Interviewer: The target is a fibronectin type-III domain-containing protein from a Flavobacteriaceae bacterium.

Target sequence: MKTRLAILFFLFIGCGKDPIPDPSPAILISPENGNNCTTATSISVDQSQVVFSWSKAANTDYYQLIATNKNTNSKFSDTTKTFTKKLTLQKGFAYSWKIVSISNATAVTTDSETWEFYIEGNIDGDYLPQPAILVSPANEEIISLSNSNLVSFSWLSNDQDNNISGYDFYIGTSLDNLVKTGDKISQNTFSQELQENNTYYWQVITFDQQDNSASSGVNQFQTIP

Starting binder: MDLRRSSFRIRIDLEGALIPVEIPSSSPSSSSSPSDSGRPYFRKTVTIRFDGRRYVFRVRLFRFGNQWNVSYSKRFLYRVER

Computed backbone of the complex, before any changes:
Amino acid sequence: MKTRLAILFFLFIGCGKDPIPDPSPAILISPENGNNCTTATSISVDQSQVVFSWSKAANTDYYQLIATNKNTNSKFSDTTKTFTKKLTLQKGFAYSWKIVSISNATAVTTDSETWEFYIEGNIDGDYLPQPAILVSPANEEIISLSNSNLVSFSWLSNDQDNNISGYDFYIGTSLDNLVKTGDKISQNTFSQELQENNTYYWQVITFDQQDNSASSGVNQFQTIP
Amino acid sequence: MDLRRSSFRIRIDLEGALIPVEIPSSSPSSSSSPSDSGRPYFRKTVTIRFDGRRYVFRVRLFRFGNQWNVSYSKRFLYRVER
């Protein structure tokens, strides 16, 4: 009985008034989702300015821009009555961003989609790993497998600052189809059984602890009985 | 005309795959890194299409014999293509 009476009271309270419409979500324009952020302007060694833009949303009085650094989780926020806003952000990180549509007439807010973009870091000032120098098998070497099908591979690295985290090893019978057979190797060597009477191509990828990489050249060698 | 190569190929590790990239034989000149190993290198911007996405890298190109080796950051920008 009480619930039915409460329903009746709410109906009377709402009589003759239209609901206040919720704000519509903004439609994002720039930076595009997954963009390399070509709209960013470098302002220092560590920072760029990014211009964010979106379309007008219905039933909206102003907008809140929220950008989040995906590596640090730091949030950057500002408000505007217009459809663009500039933020100064650190280089070298991925960011997510969204627009919140806000109405003075209701407490309801409405989020846009969340897009992501990346601000390129200052690669010229970074320590990058050097590409490995392939040693054995040498380029164009011929290797007999008469005693063993196990072939040993070796390379040199420049471990300046001791920040190399490992290597990936790739090999194949075609330059168009190198396959990873060694994953995150800690040594400058690898061994693998191979078939005789083939031409093999091999390559080493060097990783550092800062998520940088270097690709060696490719050596070709042949196996015979 | 003795033009041996109009391009050369490098391979970039991307999400566990080696992606071949063709580079025109003429590369922009660049200065050597002041804080790196001291080896001279060229800078290049390369674009890779992989798994419906476009990836943009800024790479360092090192000459080694007849080949070009490459260093690059895994921090890169991409855009989804349709």
């Amino acid at each position: 009985m009480k619930t039915r009476l409460a329903i009746l009271f709410f109906l009377f309270i709402g009589c003759g008034k239209d609901p206040i419409p919720d704000p519509s979500p903004a439609i994002l324009i720039s930076p595009e989702n997954g963009n390399n952020c070509t709209t960013a302007t470098s302002i220092s060694v560590d920072q760029s300015q990014v211009v964010f833009s979106w379309s007008k949303a219905a039933n909206t009085d102003y907008y809140q821009l929220i950008a989040t650094n995906k590596n640090t989780n730091s949030k950057f926020s500002d408000t505007t009555k217009t459809f663009t806003k500039k933020l100064t952000l650190q280089k070298g990180f991925a960011y997510s961003w969204k627009i919140v549509s806000i109405s003075n007439a209701t407490a309801v807010t409405t989020d846009s989609e969340t897009w992501e973009f990346y601000i390129e870091g200052n690669i010229d000032g970074d320590y990058l790993p050097q590409p490995a120098i392939l040693v054995s098998p040498a380029n164009e070497e011929i290797i007999s497998l008469s005693n063993s099908n196990l072939v040993s591979f070796s390379w040199l690295s420049n471990d300046q600052d001791n920040n190399i985290s490992g290597y990936d090893f790739y090999i194949g019978t075609s330059l168009d189809n190198l396959v990873k057979t060694g994953d995150k190797i800690s040594q400058n060597t690898f061994s693998q059984e191979l078939q005789e009477n083939n031409t093999y191509y091999w390559q080493v990828i060097t990783f550092d602890q800062q998520d940088n990489s270097a690709s060696s050249g490719v050596n070709q060698f042949q196996t015979i009985p | 005309m003795d033009l041996r190569r109009s391009s050369f190929r490098i391979r970039i590790d991307l999400e566990g795959a080696l992606i071949p990239v063709e580079i025109p034989s003429s590369s922009p000149s660049s200065s050597s890194s002041p804080s790196d190993s001291g080896r001279p290198y060229f800078r290049k911007t390369v674009t890779i299409r992989f798994d419906g996405r476009r990836y943009v890298f800024r790479v360092r190109l090192f000459r080694f014999g007849n080949q070009w080796n490459v260093s690059y950051s895994k921090r890169f920008l991409y855009r989804v293509e349709r």

Designer: Every structure and outcome here is a computed view of the interface, not a laboratory measurement.

Interviewer: The first candidate is Y41Q, at a binder loop tyrosine that grazes target D124. How does it compare with the start?

Designer: It is predicted to bind worse, so the start remains the working design. Q41 makes no lasting contact, and binder K74 loses its backbone hydrogen bond to target D211. The tyrosine's faint contact hardly explains this.

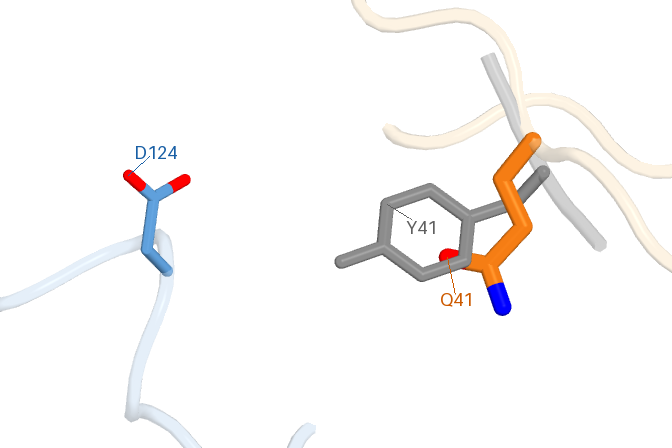
Y41Q near target D124, with the old side chain gray, the new one orange and target residues blue. Here and below, any dashes link polar atoms that lie close in one sampled model; the discussion ignores those that don't recur across predictions.

Interviewer: In the binder's fifth strand, N69 rests against target P131 and S216 and hydrogen-bonds to G217's backbone. Does N69A bind more or less avidly?

Designer: More avidly, by prediction, and it becomes the working design. Alanine gives up the hydrogen bond but keeps the packing, while binder F62 gains contact with target Q130, and F64 with P131. A smaller side chain probably lets the surfaces settle closer.

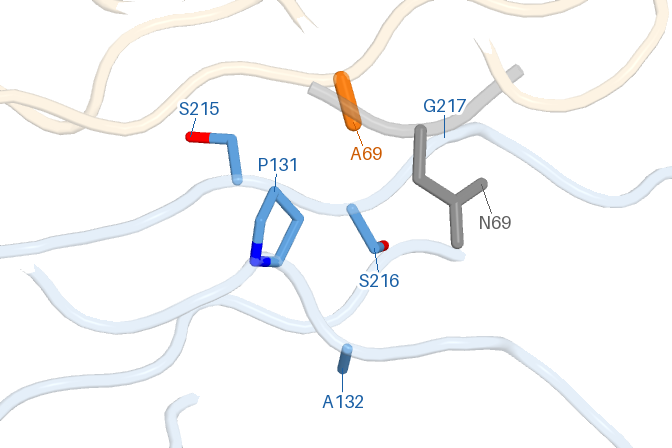
N69A beside target P131, S216 and G217.

Interviewer: What happens to affinity with S35D+S71A? Loop residue S35 has no regular partner; S71, in strand five, touches target L128 and hydrogen-bonds to P129's backbone.

Designer: Predicted affinity holds steady, so neither swap is kept. D35 stays unengaged, and A71 packs against target L128 and A214. The serine's hydrogen bond looks dispensable, at least in this pairing.

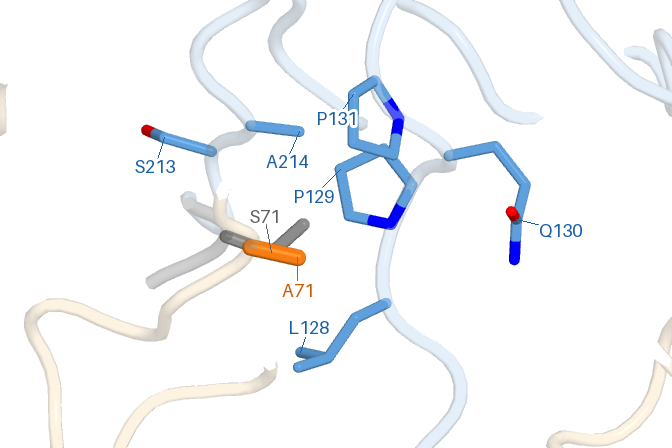
S71A among target L128, P129 and A214.

Interviewer: R11, in the binder's first strand, touches target Q203 and hydrogen-bonds to L175's backbone, while its own backbone bonds to S215. How does R11S compare?

Designer: It is expected to bind comparably and is not adopted. Serine retains only the bond to S215, while binder R43 and R60 gain packing against target I123. The long arginine side chain seems optional.

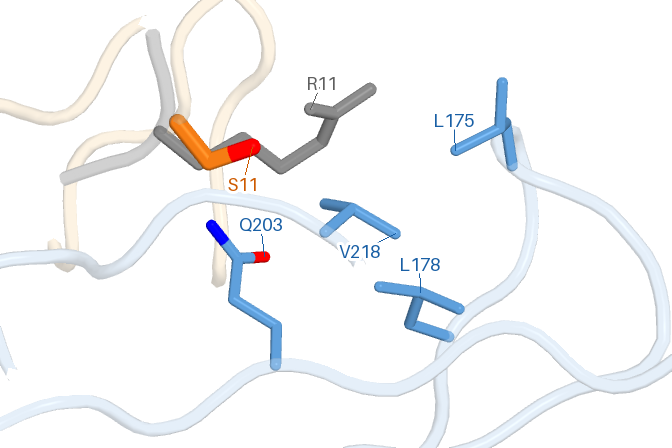
R11S with target L175, L178 and Q203.

Interviewer: Is R11S+Y72S more or less avid? Besides that arginine, it replaces a fifth-strand tyrosine that pairs backbones with target S213, lies against S213 and A214, and hydrogen-bonds to S215.

Designer: Far less avid in the prediction, with no reliable bound arrangement to inspect. R11S alone is tolerated, so suspicion falls on losing the tyrosine, though the combination could matter.

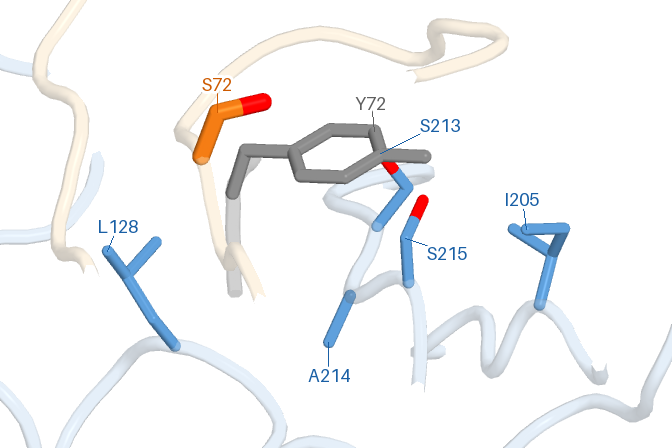
The Y72S site with target S213, A214 and S215.

Interviewer: And affinity with R11Y+R60M? R11 has the contacts we discussed; R60, in strand four, touches target L128 and hydrogen-bonds to I123's backbone.

Designer: Computed affinity is about level, and the working design stands. Y11 keeps the arginine's contacts and adds target L178 and V218. M60 loses the hydrogen bond but lies against G125 and L128. The extra nonpolar contact brings no net gain.

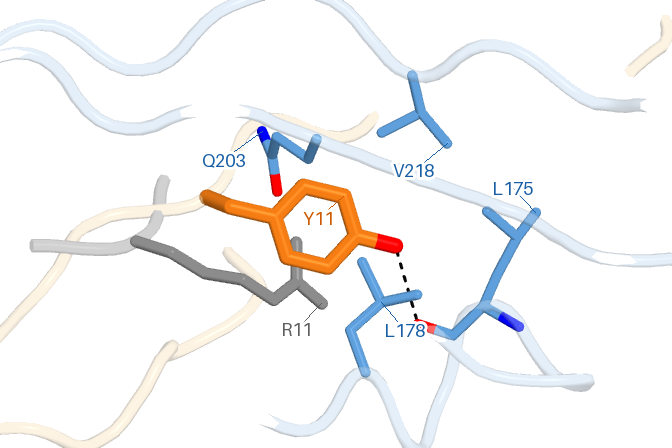
R11Y with target L175, L178, Q203 and V218.

Interviewer: R11S+F62Y shortens that same arginine and alters a fourth-strand ring resting on target Q130 and P131. How does it compare?

Designer: Predicted binding is comparable, so it is set aside. S11 holds its backbone bond to target S215, and Y62 packs as phenylalanine does. The added hydroxyl apparently finds nothing useful to do.

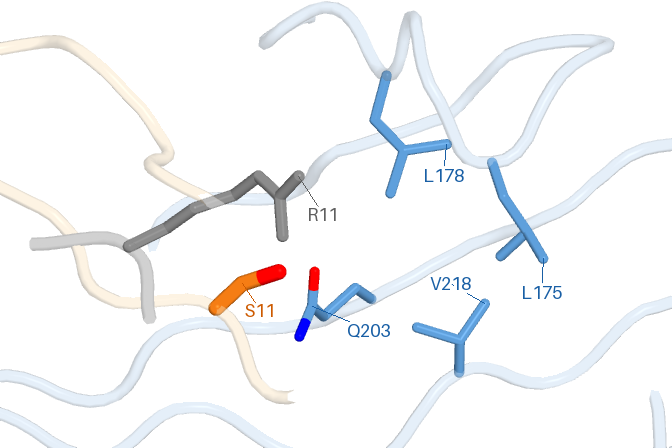
R11S beside target L175, Q203 and V218.

Interviewer: P28L+T47F changes a binder loop and the third strand, where neither residue consistently touches the target. More or less avid?

Designer: More avid, as modelled, and both swaps enter the working design. L28 stays out of contact, while F47 packs against target N36 and Y118. Binder V56 also reaches Y118 and T45 hydrogen-bonds to E120, though some contacts elsewhere disappear. An aromatic ring covering Y118 is the likelier cause, but neither swap is tested alone.

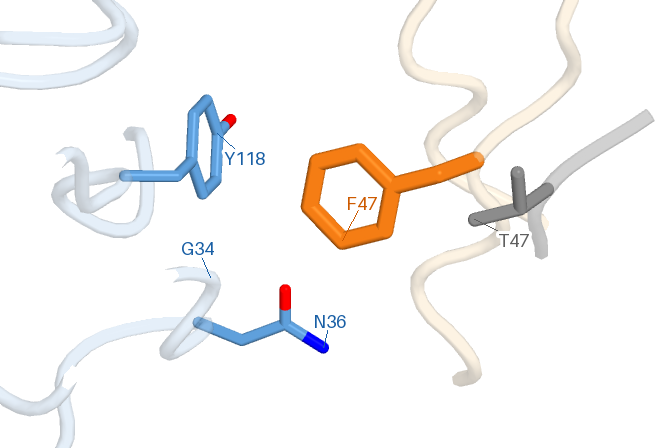
T47F with target G34, N36 and Y118.

Interviewer: What does Y72S alone do to affinity, replacing the ring that lies along target S213 and A214?

Designer: Predicted affinity falls sharply. Serine keeps the backbone pairing with S213 but loses the packing and the bond to S215. Binder V70 and G16 also lose their holds on target S215 and Y170. Backbone pairing evidently needs the tyrosine's support.

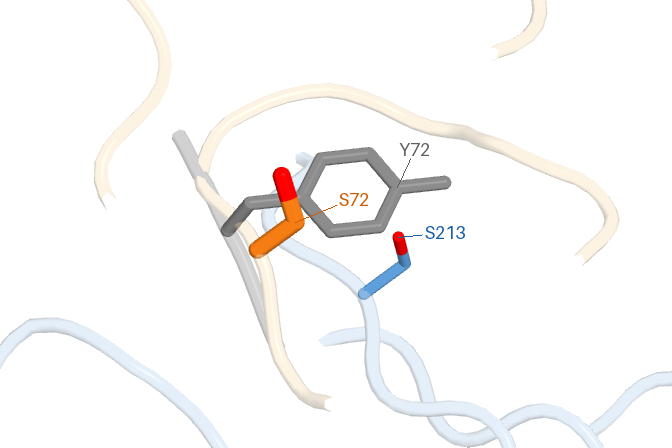
Y72S near target S213, with the old binder overlaid on the new pose.

Interviewer: How does S27A+Q67K compare? Loop residue S27 has no steady partner; Q67, in strand five, touches target G217 and V218 and hydrogen-bonds to V218's backbone.

Designer: It is predicted to bind much worse. A27 remains unengaged, while K67 shifts to target N139 and N219. Lysine may be unable to reproduce the glutamine amide's fit against the backbone, although S27A could contribute.

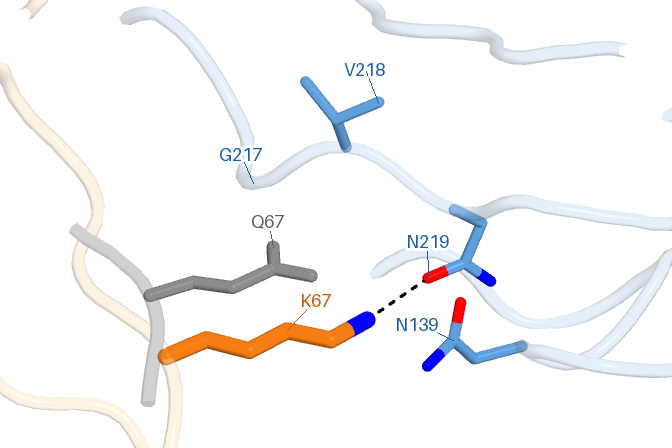
Q67K among target N139, G217, V218 and N219.

Interviewer: Is G16L+L18V more or less avid? The backbone of loop residue G16 bonds to target Y170, and L18, in strand two, nestles against Y170, L178 and I205.

Designer: Much less avid, by prediction. Neither new residue keeps a target contact, and binder R9 loses its salt bridge to target D176. Leucine may distort a turn that suits glycine, or valine may be too short for this hydrophobic patch; the pair cannot tell us which.

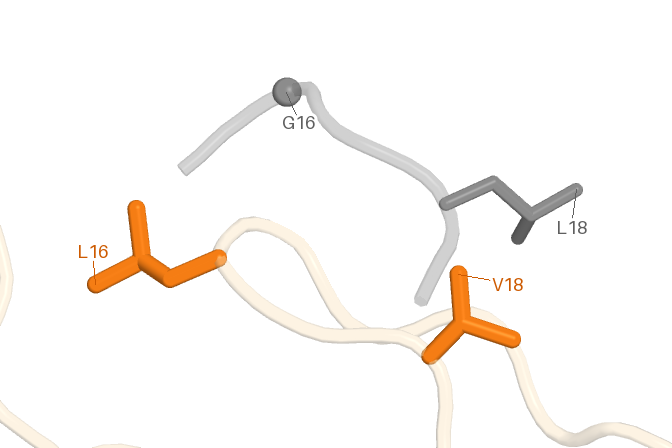
G16L+L18V, with the old binder overlaid on the new pose and no target residue near enough to draw.

Interviewer: What about affinity with R11S+R75P? Alongside the first-strand arginine, it replaces R75 in strand five, which touches target G92 and F93 and hydrogen-bonds to G92's backbone.

Designer: Computed affinity drops steeply. S11 only brushes target S215, and P75 makes no lasting contact. Given the earlier tolerance of R11S, proline is the main suspect.

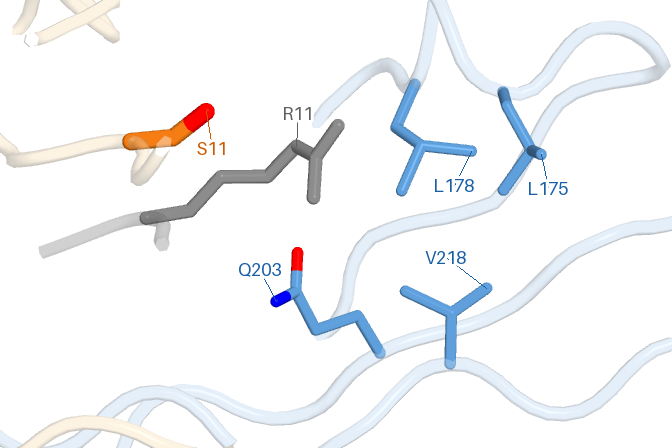
R11S near target L175, L178 and Q203.

Interviewer: S71G removes the side chain that meets target L128 and P129. How does it compare?

Designer: It is expected to bind far worse. Glycine only skims target L128, S213 and A214, and binder F76 loses its backbone bond to target N71. Since alanine is tolerated alongside S35D, the likely problem is lost packing or a floppier strand.

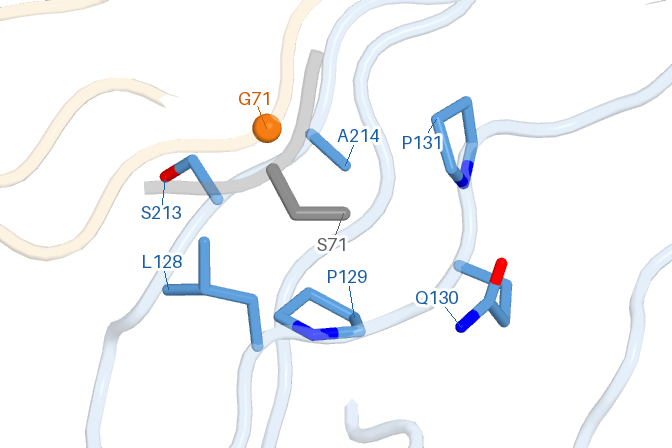
S71G with target L128, P129, S213 and A214.

Interviewer: Is R75P alone more or less avid, replacing the arginine against target G92 and F93?

Designer: Far less avid in the model, so this swap suffices for a large loss. Proline loses those contacts, and binder F76, L77 and Y78 lose theirs with target N71, Y118 and E116 respectively. With its constrained backbone and no amide hydrogen, proline probably disrupts this stretch of strand.

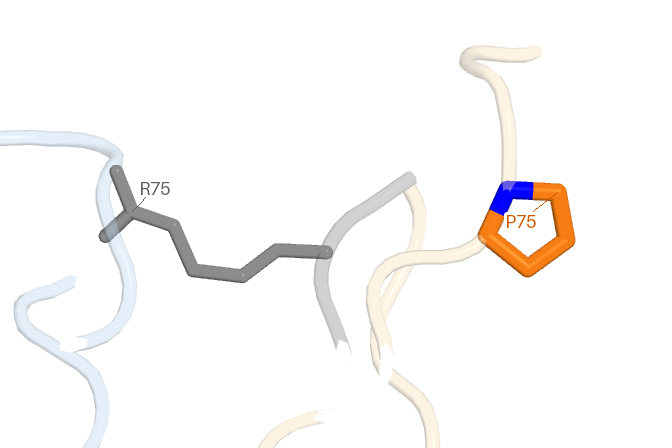
R75P, with the old binder overlaid on the new pose and no target residue within drawing range.

Interviewer: How does affinity respond to A69Q, where the binder's alanine sits against target P131 and S216?

Designer: Predicted affinity falls. Glutamine touches the same residues, but binder R11 loses contact with target Q203, and R43 with I123. Both asparagine and glutamine trail alanine, suggesting that room here is limited.

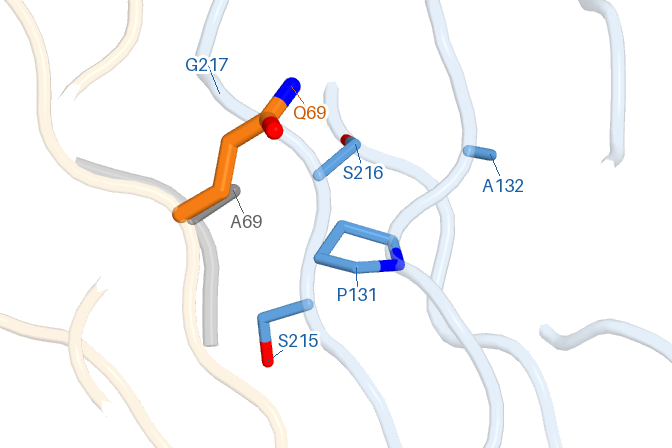
A69Q beside target P131 and S216.

Interviewer: How does S71V compare, replacing the serine that meets target L128 and P129?

Designer: It is predicted to bind far worse, and no dependable pose emerges. Branched valine may crowd a site that accepts serine or alanine, while glycine seems to underfill it.

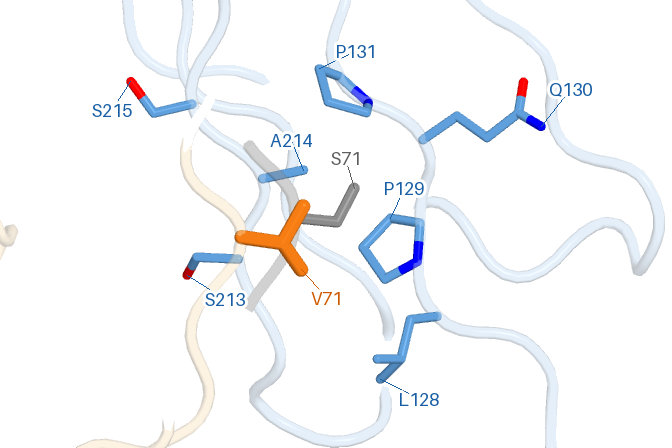
The S71V site among target L128, P129, P131 and A214.

Interviewer: Which design comes out best overall?

Designer: The one carrying P28L+T47F+N69A. It is predicted to bind far better than the start, with a confidently modelled interface.

Final binder: MDLRRSSFRIRIDLEGALIPVEIPSSSLSSSSSPSDSGRPYFRKTVFIRFDGRRYVFRVRLFRFGNQWAVSYSKRFLYRVER

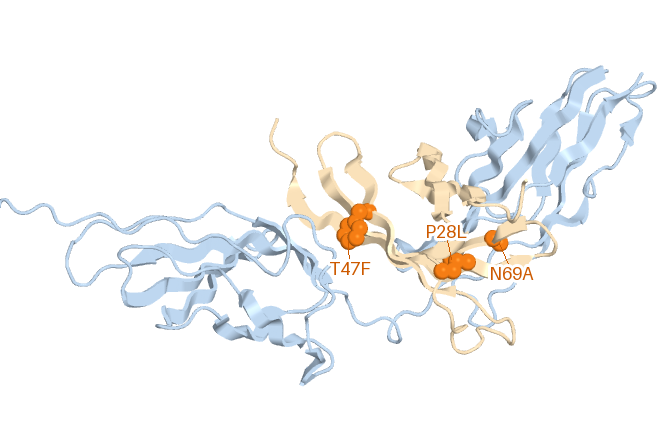
The final complex, with the target pale blue, the binder pale orange and side chains differing from the start as orange spheres.

Interviewer: What does this target want from a binder?

Designer: The predictions favor a strand paired with target S213 and S215 through binder Y72 and V70. Along it, they prefer alanine at 69, serine or perhaps alanine at 71, and tyrosine's bulk at 72, with R75 reaching target G92 and F93.

Paired swaps give less certain support to binder Q67 against target V218, G16 and L18 at the Y170 patch, and aromatic F47 against Y118, accompanied by L28. Binder position 11 is permissive, and 60 and 62 appear to have some latitude.

The predictions argue against larger amides at 69, glycine or valine at 71, serine at 72, proline at 75 and glutamine at 41. Overall, they favor side chains sized to their sites, even at the cost of a hydrogen bond.